# Nanobody substitutions against a fungal cytochrome b5 heme-binding domain-containing protein

Target sequence: MSAPVHPNSIPANDVKLAPPKADPFTPAALKQYDGTDASKPVYVAVKGTVFDVSNKRDAYGPGGNYHVYAGKDGSRGLALSSLEPADAVSRYSDLDQDKLKKLDEWYQFFEKRYNIVGKVQDA

Starting nanobody, numbered sequentially along its chain like the target: QVQLVESGGGLVQAEGSLRLSCLVSGDDIEFAILGWYRQAPGKQREFVARIIAGDSTKYADSVRGRFTISKDNSKKTLYLQMGSLQPEDTAVYYCRLTQRGVYWGQGTQVTVSS

Structure prediction before any mutation:
């Protein structure tokens, strides 16, 4: 049995990732993983892909700098380099190429660090 | 206990360059909100630049294109590369960290001579 990985000390290049899962999450189901329930993992969706960010609960849970993204697809906010709650929404197709490139960089940032646990679906 | 120490300020001629550093001790900085602010004599402290995880940045309009914020997570250091400096950039520059609280450095003086 391996020891638990310490969530705040893992460099991106040392992270061990599980194979991607494809479980569906409606927006309502995803919201239950916003970190407010300590018995549940914390999820963040980026470009419709749901990532398990539980090893960074300090960042994404209540009181964390990135809590605005927890339990939702806040891709627009990531594209805008914004931590404003009003920007943490999923629509981004109207953004210019520089913003879309930033969003792709964020997707790659998540992809290198966090397990993929599913995909966002409409209700 | 989180502490921030700025360095790299000094006297520089107009159109010159400086690089400021802010060493953070007492916490990891990767997911912190890190920024530079400045305060000229008799003025309110104003935002200069901010960097967050993923190297996502924002700049005040007055410095965009001239200043570059960056960080090194392993060295726990925030940087501000300042180019094309003008007398109006003269100020005390402060680094700021937000992570479960707000922390400020003591400031470093930048003086740009005309």
């Amino acid at each position: 049995m391996s020891a638990p990985v310490h969530p705040n000390s893992i460099p991106a290049n040392d992270v061990k990732l599980a194979p991607p899962k494809a479980d569906p999450f409606t927006p309502a189901a995803l919201k239950q993983y916003d970190g407010t329930d300590a018995s549940k993992p914390v999820y963040v969706a980026v470009k419709g892909t749901v990532f398990d960010v539980s090893n960074k609960r300090d960042a994404y849970g209540p009181g964390g700098n990135y809590h605005v993204y927890a339990g939702k697809d806040g891709s627009r906010g990531l594209a805008l380099s914004s931590l404003e709650p009003a920007d943490a929404v999923s629509r981004y197709s109207d953004l210019d190429q520089d913003k879309l490139k930033k969003l792709d960089e964020w997707y790659q940032f998540f992809e290198k660090r966090y397990n993929i646990v599913g995909k966002v679906q409409d209700a | 206990q989180v502490q921030l120490v700025e360095s790299g300020g000094g006297l520089v001629q107009a159109e010159g360059s400086l690089r400021l550093s802010c060493l953070v001790s007492g916490d990891d900085i990767e997911f912190a909100i890190l920024g530079w602010y400045r305060q000229a004599p008799g003025k309110q402290r104003e935002f200069v630049a901010r960097i967050i995880a993923g190297d996502s940045t924002k700049y005040a309009d007055s410095v965009r294109g001239r200043f570059t914020i960056s960080k090194d997570n392993s060295k726990k250091t925030l940087y501000l590369q300042m180019g094309s400096l003008q007398p109006e950039d003269t100020a005390v520059y402060y680094c700021r960290l937000t992570q479960r609280g707000v922390y400020w450095g003591q400031g470093t003086q930048v003086t740009v001579s005309s």

All structures and effects on binding here are computed predictions, not measurements.

## The CDR loops around the target's Asn65 and Ser81

Step 1 is Arg100Pro, in the binder's CDR3, where the arginine only grazes the target's Asp58, Pro62, Gly63 and Gly64. Under this substitution, predicted affinity drops sharply, and the variant has no reliable placement on the target. Such light contacts hardly explain the loss; proline may instead force the loop into an unsuitable shape. The starting design remains the baseline.

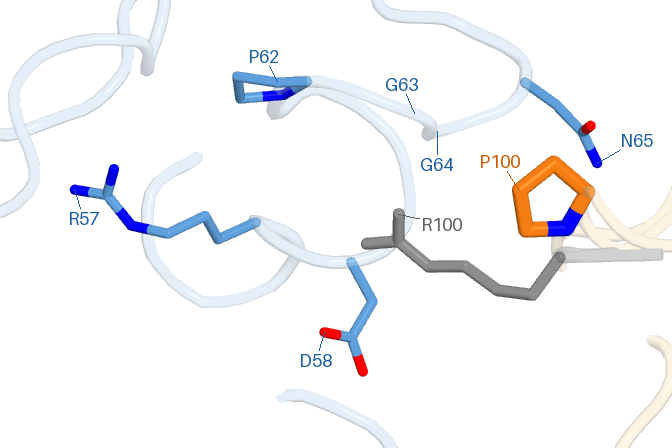
Arg100Pro laid onto the baseline pose near the target's Asp58 and Pro62 to Gly64, with the old side chain gray, the new one orange and target residues blue. Each close-up shows one of several predicted models, with close polar atoms joined by dashes; a bond that most other predictions lack is treated as absent in the text.

Step 2 is Ile33Leu, in CDR1. The isoleucine packs against the target's Asn65 and Leu83. Applied to this binder, the substitution is predicted to be highly detrimental to binding. Leucine only brushes those residues. It has the same atoms as isoleucine but branches farther from the backbone, so shape probably matters here. Ile33 stays.

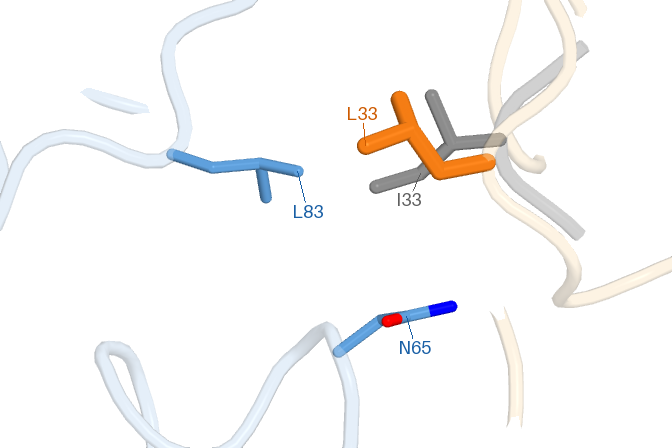
Ile33Leu beside the target's Asn65 and Leu83.

Step 3 is Ser56Tyr, in CDR2. The serine hydrogen-bonds to the target's Ser81 and rests against its Trp106. The Ser56Tyr variant is predicted to bind much worse and is dropped. No dependable pose emerges, perhaps because an aromatic ring cannot fit where the small serine sits.

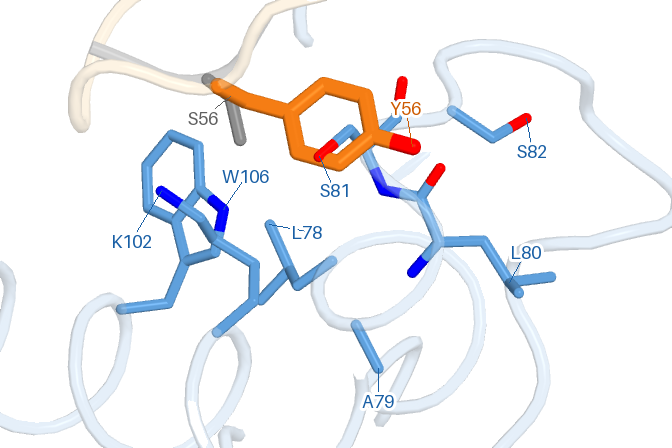
Ser56Tyr laid onto the baseline pose near the target's Ser81, Lys102 and Trp106.

Step 4 is Ala32Thr, at a CDR1 residue in faint contact with the target's Asn65 and Tyr66. From what the model says, it likely diminishes binding greatly, so the alanine stays. Threonine makes the same faint contacts, while the binder's Ser56 stops packing on the target's Trp106. The local contacts offer no explanation, though branching next to the backbone could disturb the loop.

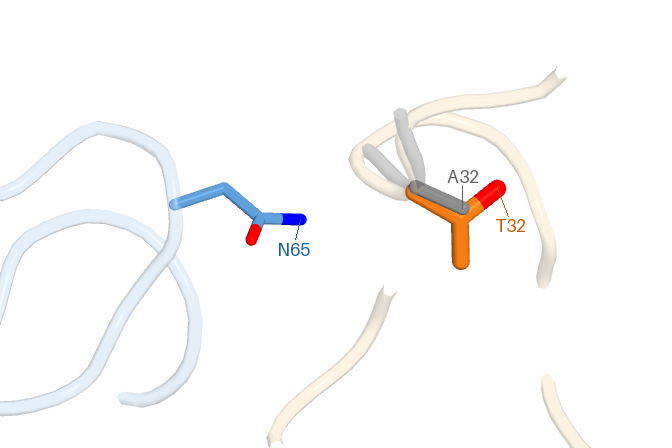
Ala32Thr beside the target's Asn65.

Step 5, Ser56Thr, revisits the serine that meets the target's Ser81 and Trp106. Under this substitution, modelled affinity falls steeply, and the pose becomes uncertain. Threonine keeps the hydroxyl and adds only a methyl group. Together with the tyrosine result, this suggests very little spare room. The baseline is unchanged.

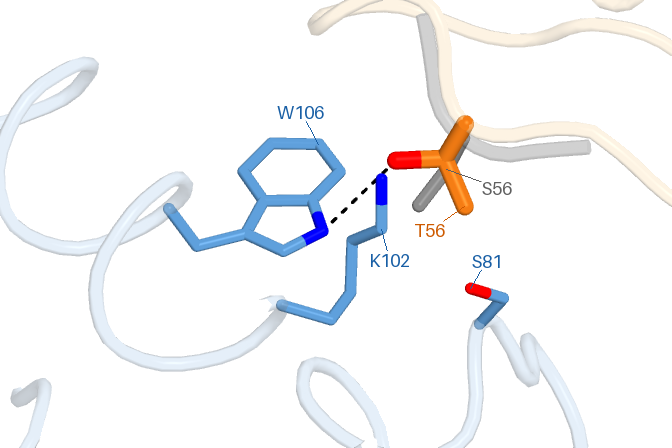
Ser56Thr among the target's Ser81, Lys102 and Trp106.

Step 6 is Ile52Met, in CDR2, where the isoleucine packs against the target's Tyr66, Leu83 and Trp106. The substitution is predicted to be beneficial for binding. Methionine keeps Tyr66 and Leu83 and trades Trp106 for Ser81. The binder also gains hydrogen bonds from its Phe31 backbone to the target's Tyr66, and from its Lys58 to the target's Leu80 backbone. A flexible, unbranched hydrophobic chain may let the surrounding residues settle more closely. Met52 joins the baseline.

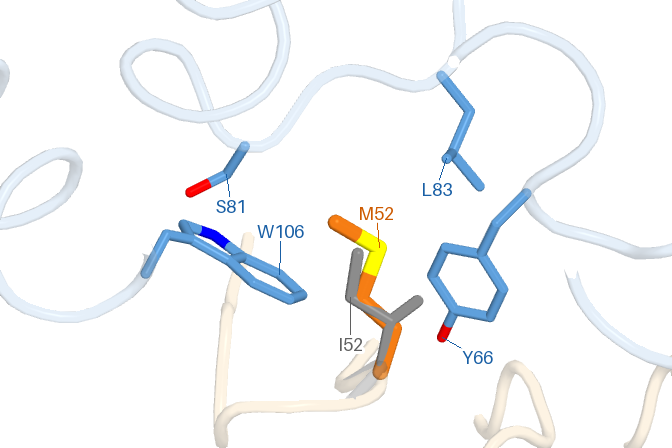
Ile52Met among the target's Tyr66, Ser81, Leu83 and Trp106.

Step 7 is Ile33Val, shortening the side chain that lies against the target's Asn65 and Leu83. The variant is expected to bind about as well as the baseline, which keeps Ile33. Valine holds on to Asn65 but no longer packs on Leu83. Unlike leucine, it shares isoleucine's branch at the beta carbon, which seems to matter more than reaching Leu83.

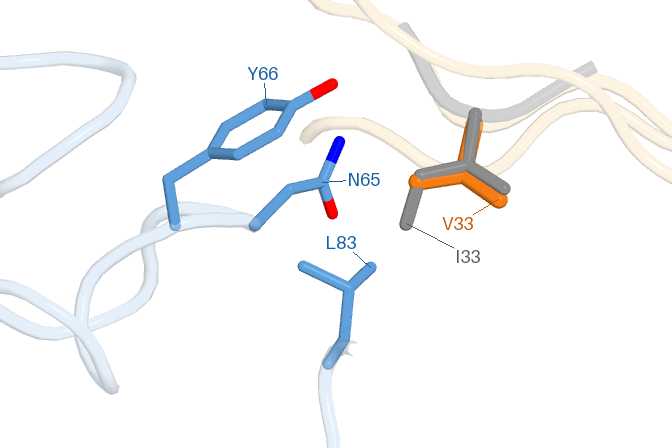
Ile33Val beside the target's Asn65, Tyr66 and Leu83.

## CDR2 and CDR1 along the target's Tyr66, Ser81 and Trp106

Step 8 is Gly54Tyr, in CDR2. The glycine makes only glancing contact with the target's helical Lys102, Trp106 and Phe109. According to the model, the substitution likely weakens binding severely. Tyrosine does pack on the target's Glu105 and Phe109, but its long, rigid side chain may be too bulky to let the loop sit well against the helix. It is not kept.

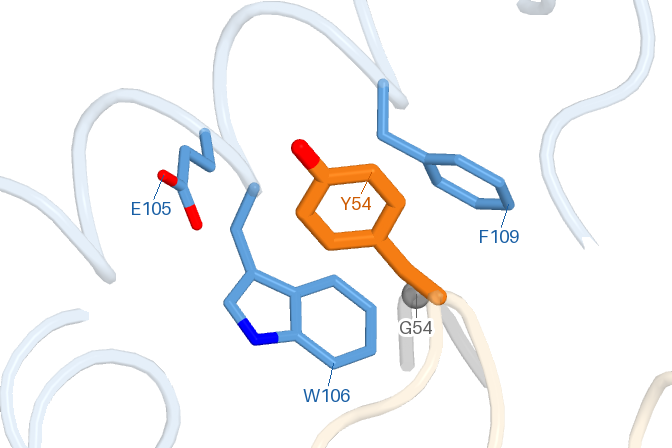
Gly54Tyr against the target's Glu105, Trp106 and Phe109.

Step 9 is Lys58Ile, in CDR2, where the baseline's lysine hydrogen-bonds to the backbone of the target's Leu80. Under Lys58Ile, predicted affinity goes up. Isoleucine gives up that bond and packs against the target's Ser81. A compact nonpolar contact may be worth more than a bond from a mobile lysine, which water can satisfy just as easily. The baseline now carries Met52 and Ile58.

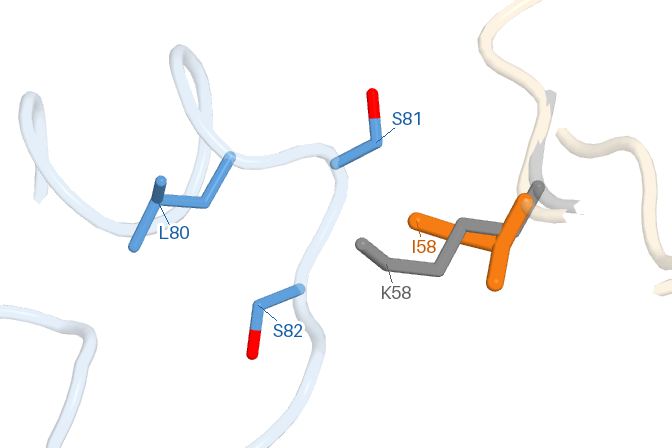
Lys58Ile beside the target's Leu80, Ser81 and Ser82.

Step 10 is Ala32Met, replacing the alanine that skims the target's Asn65 and Tyr66. Applied to this binder, it is predicted to be neutral for binding, and Ala32 is retained. Methionine touches those residues just as lightly, while the binder's Arg100 now packs on the target's Gly63. Since this longer chain is tolerated, threonine's problem probably lies in its branching or polarity and not its size.

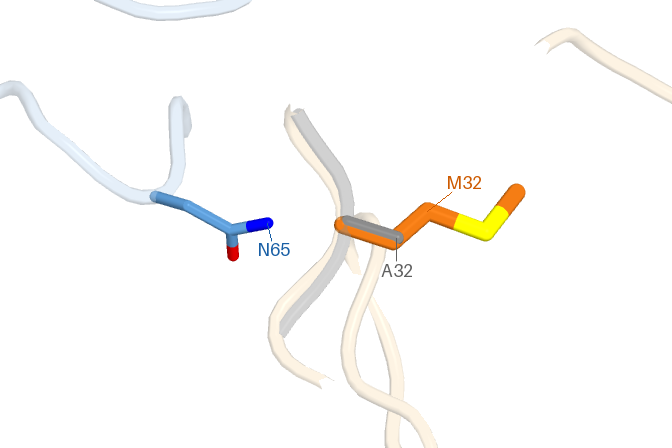
Ala32Met beside the target's Asn65.

Step 11 is Met52Gln. The methionine lies against the target's Tyr66, Ser81 and Leu83. The glutamine variant is predicted to bind far worse. All of that packing becomes marginal, and the binder's Ser56 loses a hydrogen bond it makes to the target's Trp106 in the baseline. Glutamine is similar in length to methionine, so the likely trouble is a polar amide in a largely hydrophobic patch. Met52 stays.

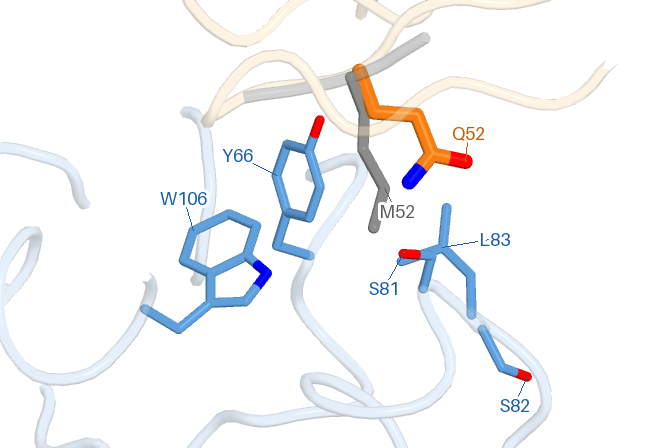
Met52Gln among the target's Tyr66, Ser81, Leu83 and Trp106.

Step 12 is Ile33Asn, again at the binder's contact with the target's Asn65 and Leu83. From what the model says, it likely diminishes binding drastically and leaves no trustworthy pose. Asparagine is polar and, like leucine, lacks the beta branch. The variants at this position all fit a preference for a beta-branched hydrophobic residue, and the isoleucine remains.

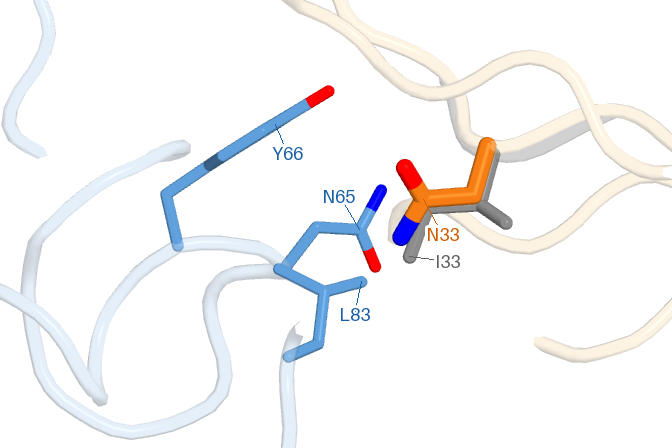
Ile33Asn laid onto the baseline pose near the target's Asn65, Tyr66 and Leu83.

Step 13 is Ile58Tyr, replacing the isoleucine that rests on the target's Ser81. Under this substitution, computed affinity goes down. Tyrosine finds no lasting contact with the target. Its flat ring presumably cannot take the place of a compact aliphatic group against this loop, so the baseline keeps Ile58.

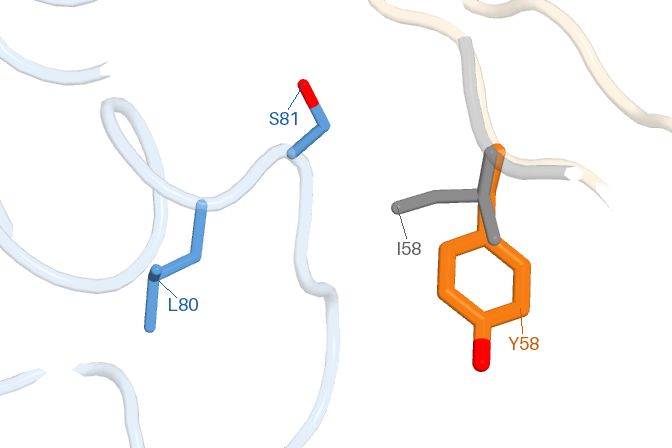
Ile58Tyr beside the target's Leu80 and Ser81.

Step 14 is Ala53Pro, in CDR2. The alanine packs on the target's Tyr66 and Trp106, and its backbone hydrogen-bonds to Tyr66. The substitution is predicted to be very detrimental to binding, with no convincing pose. Proline has no amide hydrogen and restricts the backbone, either of which could disrupt that bond and the close fit. It is discarded.

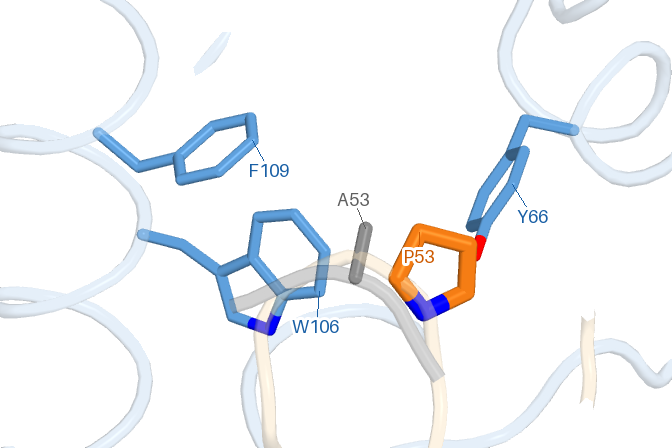
Ala53Pro laid onto the baseline pose near the target's Tyr66, Trp106 and Phe109.

## The target's aromatic patch and the Ser81 loop

Step 15 is Phe31Ser, in CDR1. The phenylalanine packs among the target's Lys56, Ala59, Tyr60, Tyr66 and Phe109, and its backbone hydrogen-bonds to Asn65 and Tyr66. The serine variant is expected to bind much worse. The backbone bonds survive, and the binder's Ser56 gains a hydrogen bond to the target's Ser81, but the ring's packing is gone. Filling this aromatic pocket appears to be something those bonds cannot make up for. Phe31 stays.

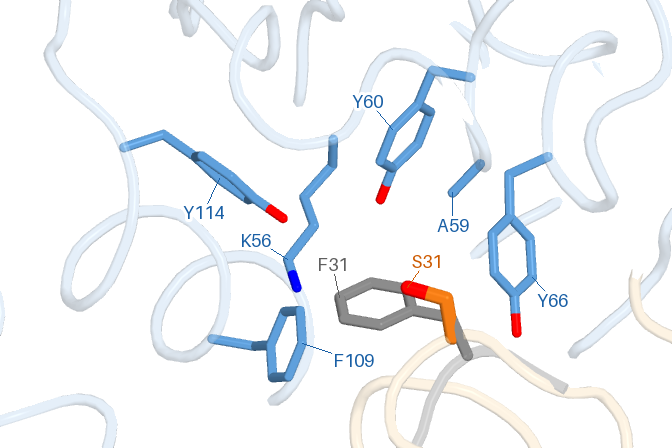
Phe31Ser among the target's Lys56, Ala59, Tyr60, Tyr66, Phe109 and Tyr114.

Step 16 is Arg50Gly, at the start of CDR2, where the arginine hydrogen-bonds to the backbone of the target's Ser81. By the model's account, the substitution likely diminishes binding a great deal. Glycine makes no stable contact, the binder shifts on the target, and its Met52 stops packing on the target's Ser81. The arginine, which is retained, probably helps hold the binder in register with this loop.

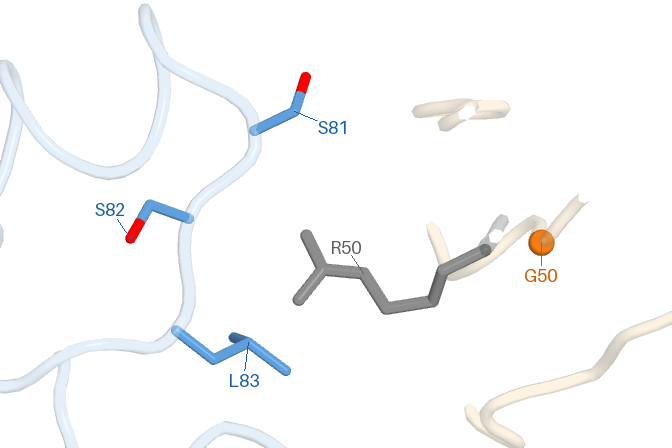
Arg50Gly beside the target's Ser81, Ser82 and Leu83.

Step 17 is Ala53Ser, adding a hydroxyl to the alanine that sits against the target's Tyr66 and Trp106. Under this substitution, predicted affinity drops heavily. Serine keeps the backbone bond and packing with Tyr66 but loses Trp106. The binder's Phe31 also comes away from the target's Phe109, although its Ser56 gains a hydrogen bond to the target's Ser81. A polar group seems ill suited to this tight aromatic site, and Ala53 stays.

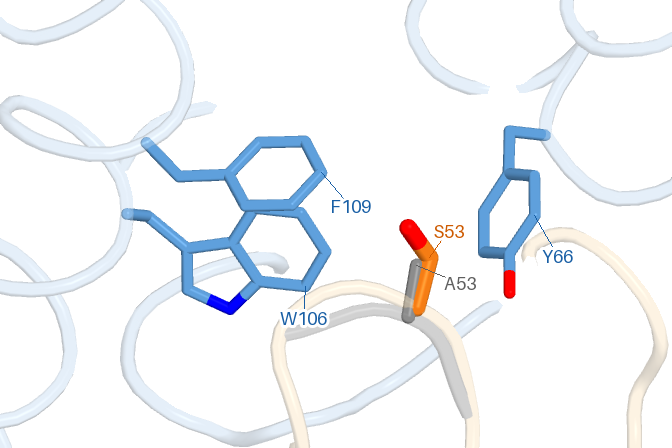
Ala53Ser among the target's Tyr66, Trp106 and Phe109.

Step 18 is Arg50Val, again replacing the arginine bonded to the target's Ser81 backbone. It is predicted to be detrimental to binding and is not adopted. Valine makes no persistent target contact, and the binder's Ser56 loses its packing on the target's Trp106. Neither valine nor glycine can supply the side-chain hydrogen bond. The milder loss with valine may reflect better support for the strand and its neighbors.

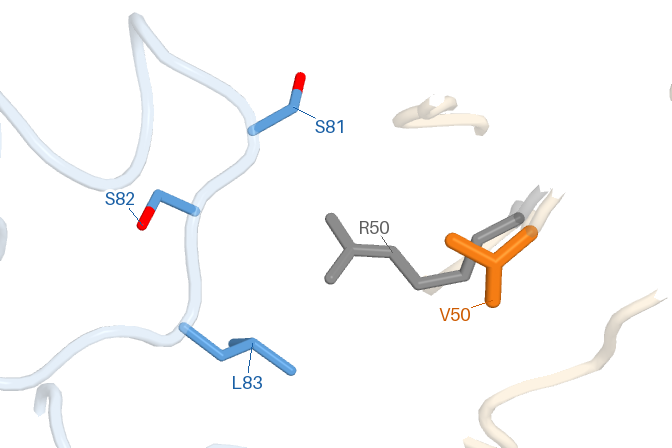
Arg50Val beside the target's Ser81, Ser82 and Leu83.

Step 19 is Gly54Val, at the glycine that grazes the target's Lys102, Trp106 and Phe109. The Gly54Val variant is predicted to bind better. Valine packs against the target's Glu105, Trp106 and Phe109, and its backbone hydrogen-bonds to Lys102, though the binder's Ser56 no longer packs on Trp106. It appears to fill a shallow space that glycine leaves empty and tyrosine overfills. Val54 enters the baseline.

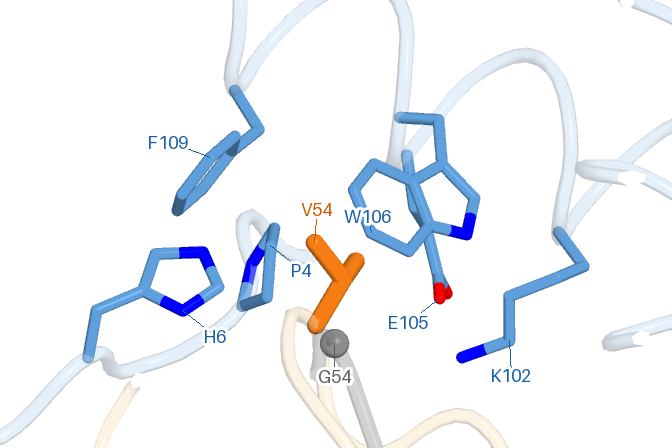
Gly54Val against the target's Lys102, Glu105, Trp106 and Phe109.

## The whole interface

The best design carries Ile52Met, Gly54Val and Lys58Ile, all in CDR2. It is predicted to bind far better than the starting nanobody, with a confidently modelled interface.

Final sequence: QVQLVESGGGLVQAEGSLRLSCLVSGDDIEFAILGWYRQAPGKQREFVARIMAVDSTIYADSVRGRFTISKDNSKKTLYLQMGSLQPEDTAVYYCRLTQRGVYWGQGTQVTVSS

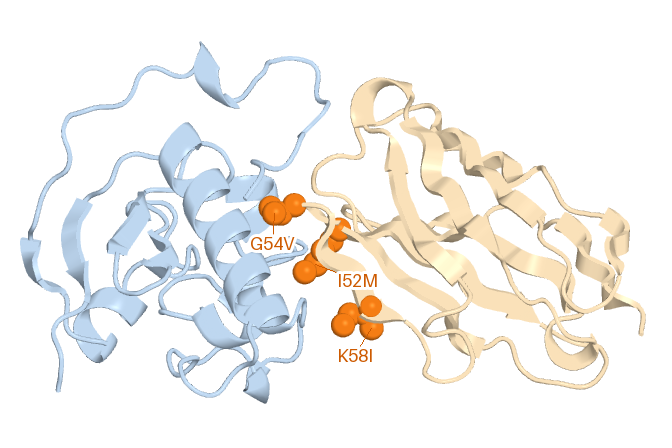
The final complex, with the target pale blue, the binder pale orange and the side chains that differ from the start shown as orange spheres.

The predictions favor a binder that fits closely around the target's Tyr66, Trp106 and Phe109. On the binder, that means an aromatic ring at position 31, a small nonpolar alanine at 53 and a compact hydrophobic residue such as valine at 54. Backbone hydrogen bonds from these positions to the target's Asn65, Tyr66 and Lys102 accompany the packing.

Along the target's loop from Ser81 to Leu83, the favored binder has a flexible hydrophobic methionine at 52, isoleucine at 58, a small serine at 56 and an arginine at 50 that reaches the loop's backbone. Position 33 suits isoleucine or valine, and position 32 accepts alanine or methionine. The binder's Glu30 forms a salt bridge with the target's Arg113, and its Thr98 makes a backbone hydrogen bond with the target's Asn65, but neither is varied, so their contributions are untested.

The predictions disfavor polar replacements at binder positions 31, 33, 52 and 53, proline at 53 or 100, tyrosine at 54, 56 or 58, and short side chains at 50. Even conservative changes, such as leucine at 33 or threonine at 32 or 56, carry large predicted costs, so side-chain shape appears to matter here as much as chemical class.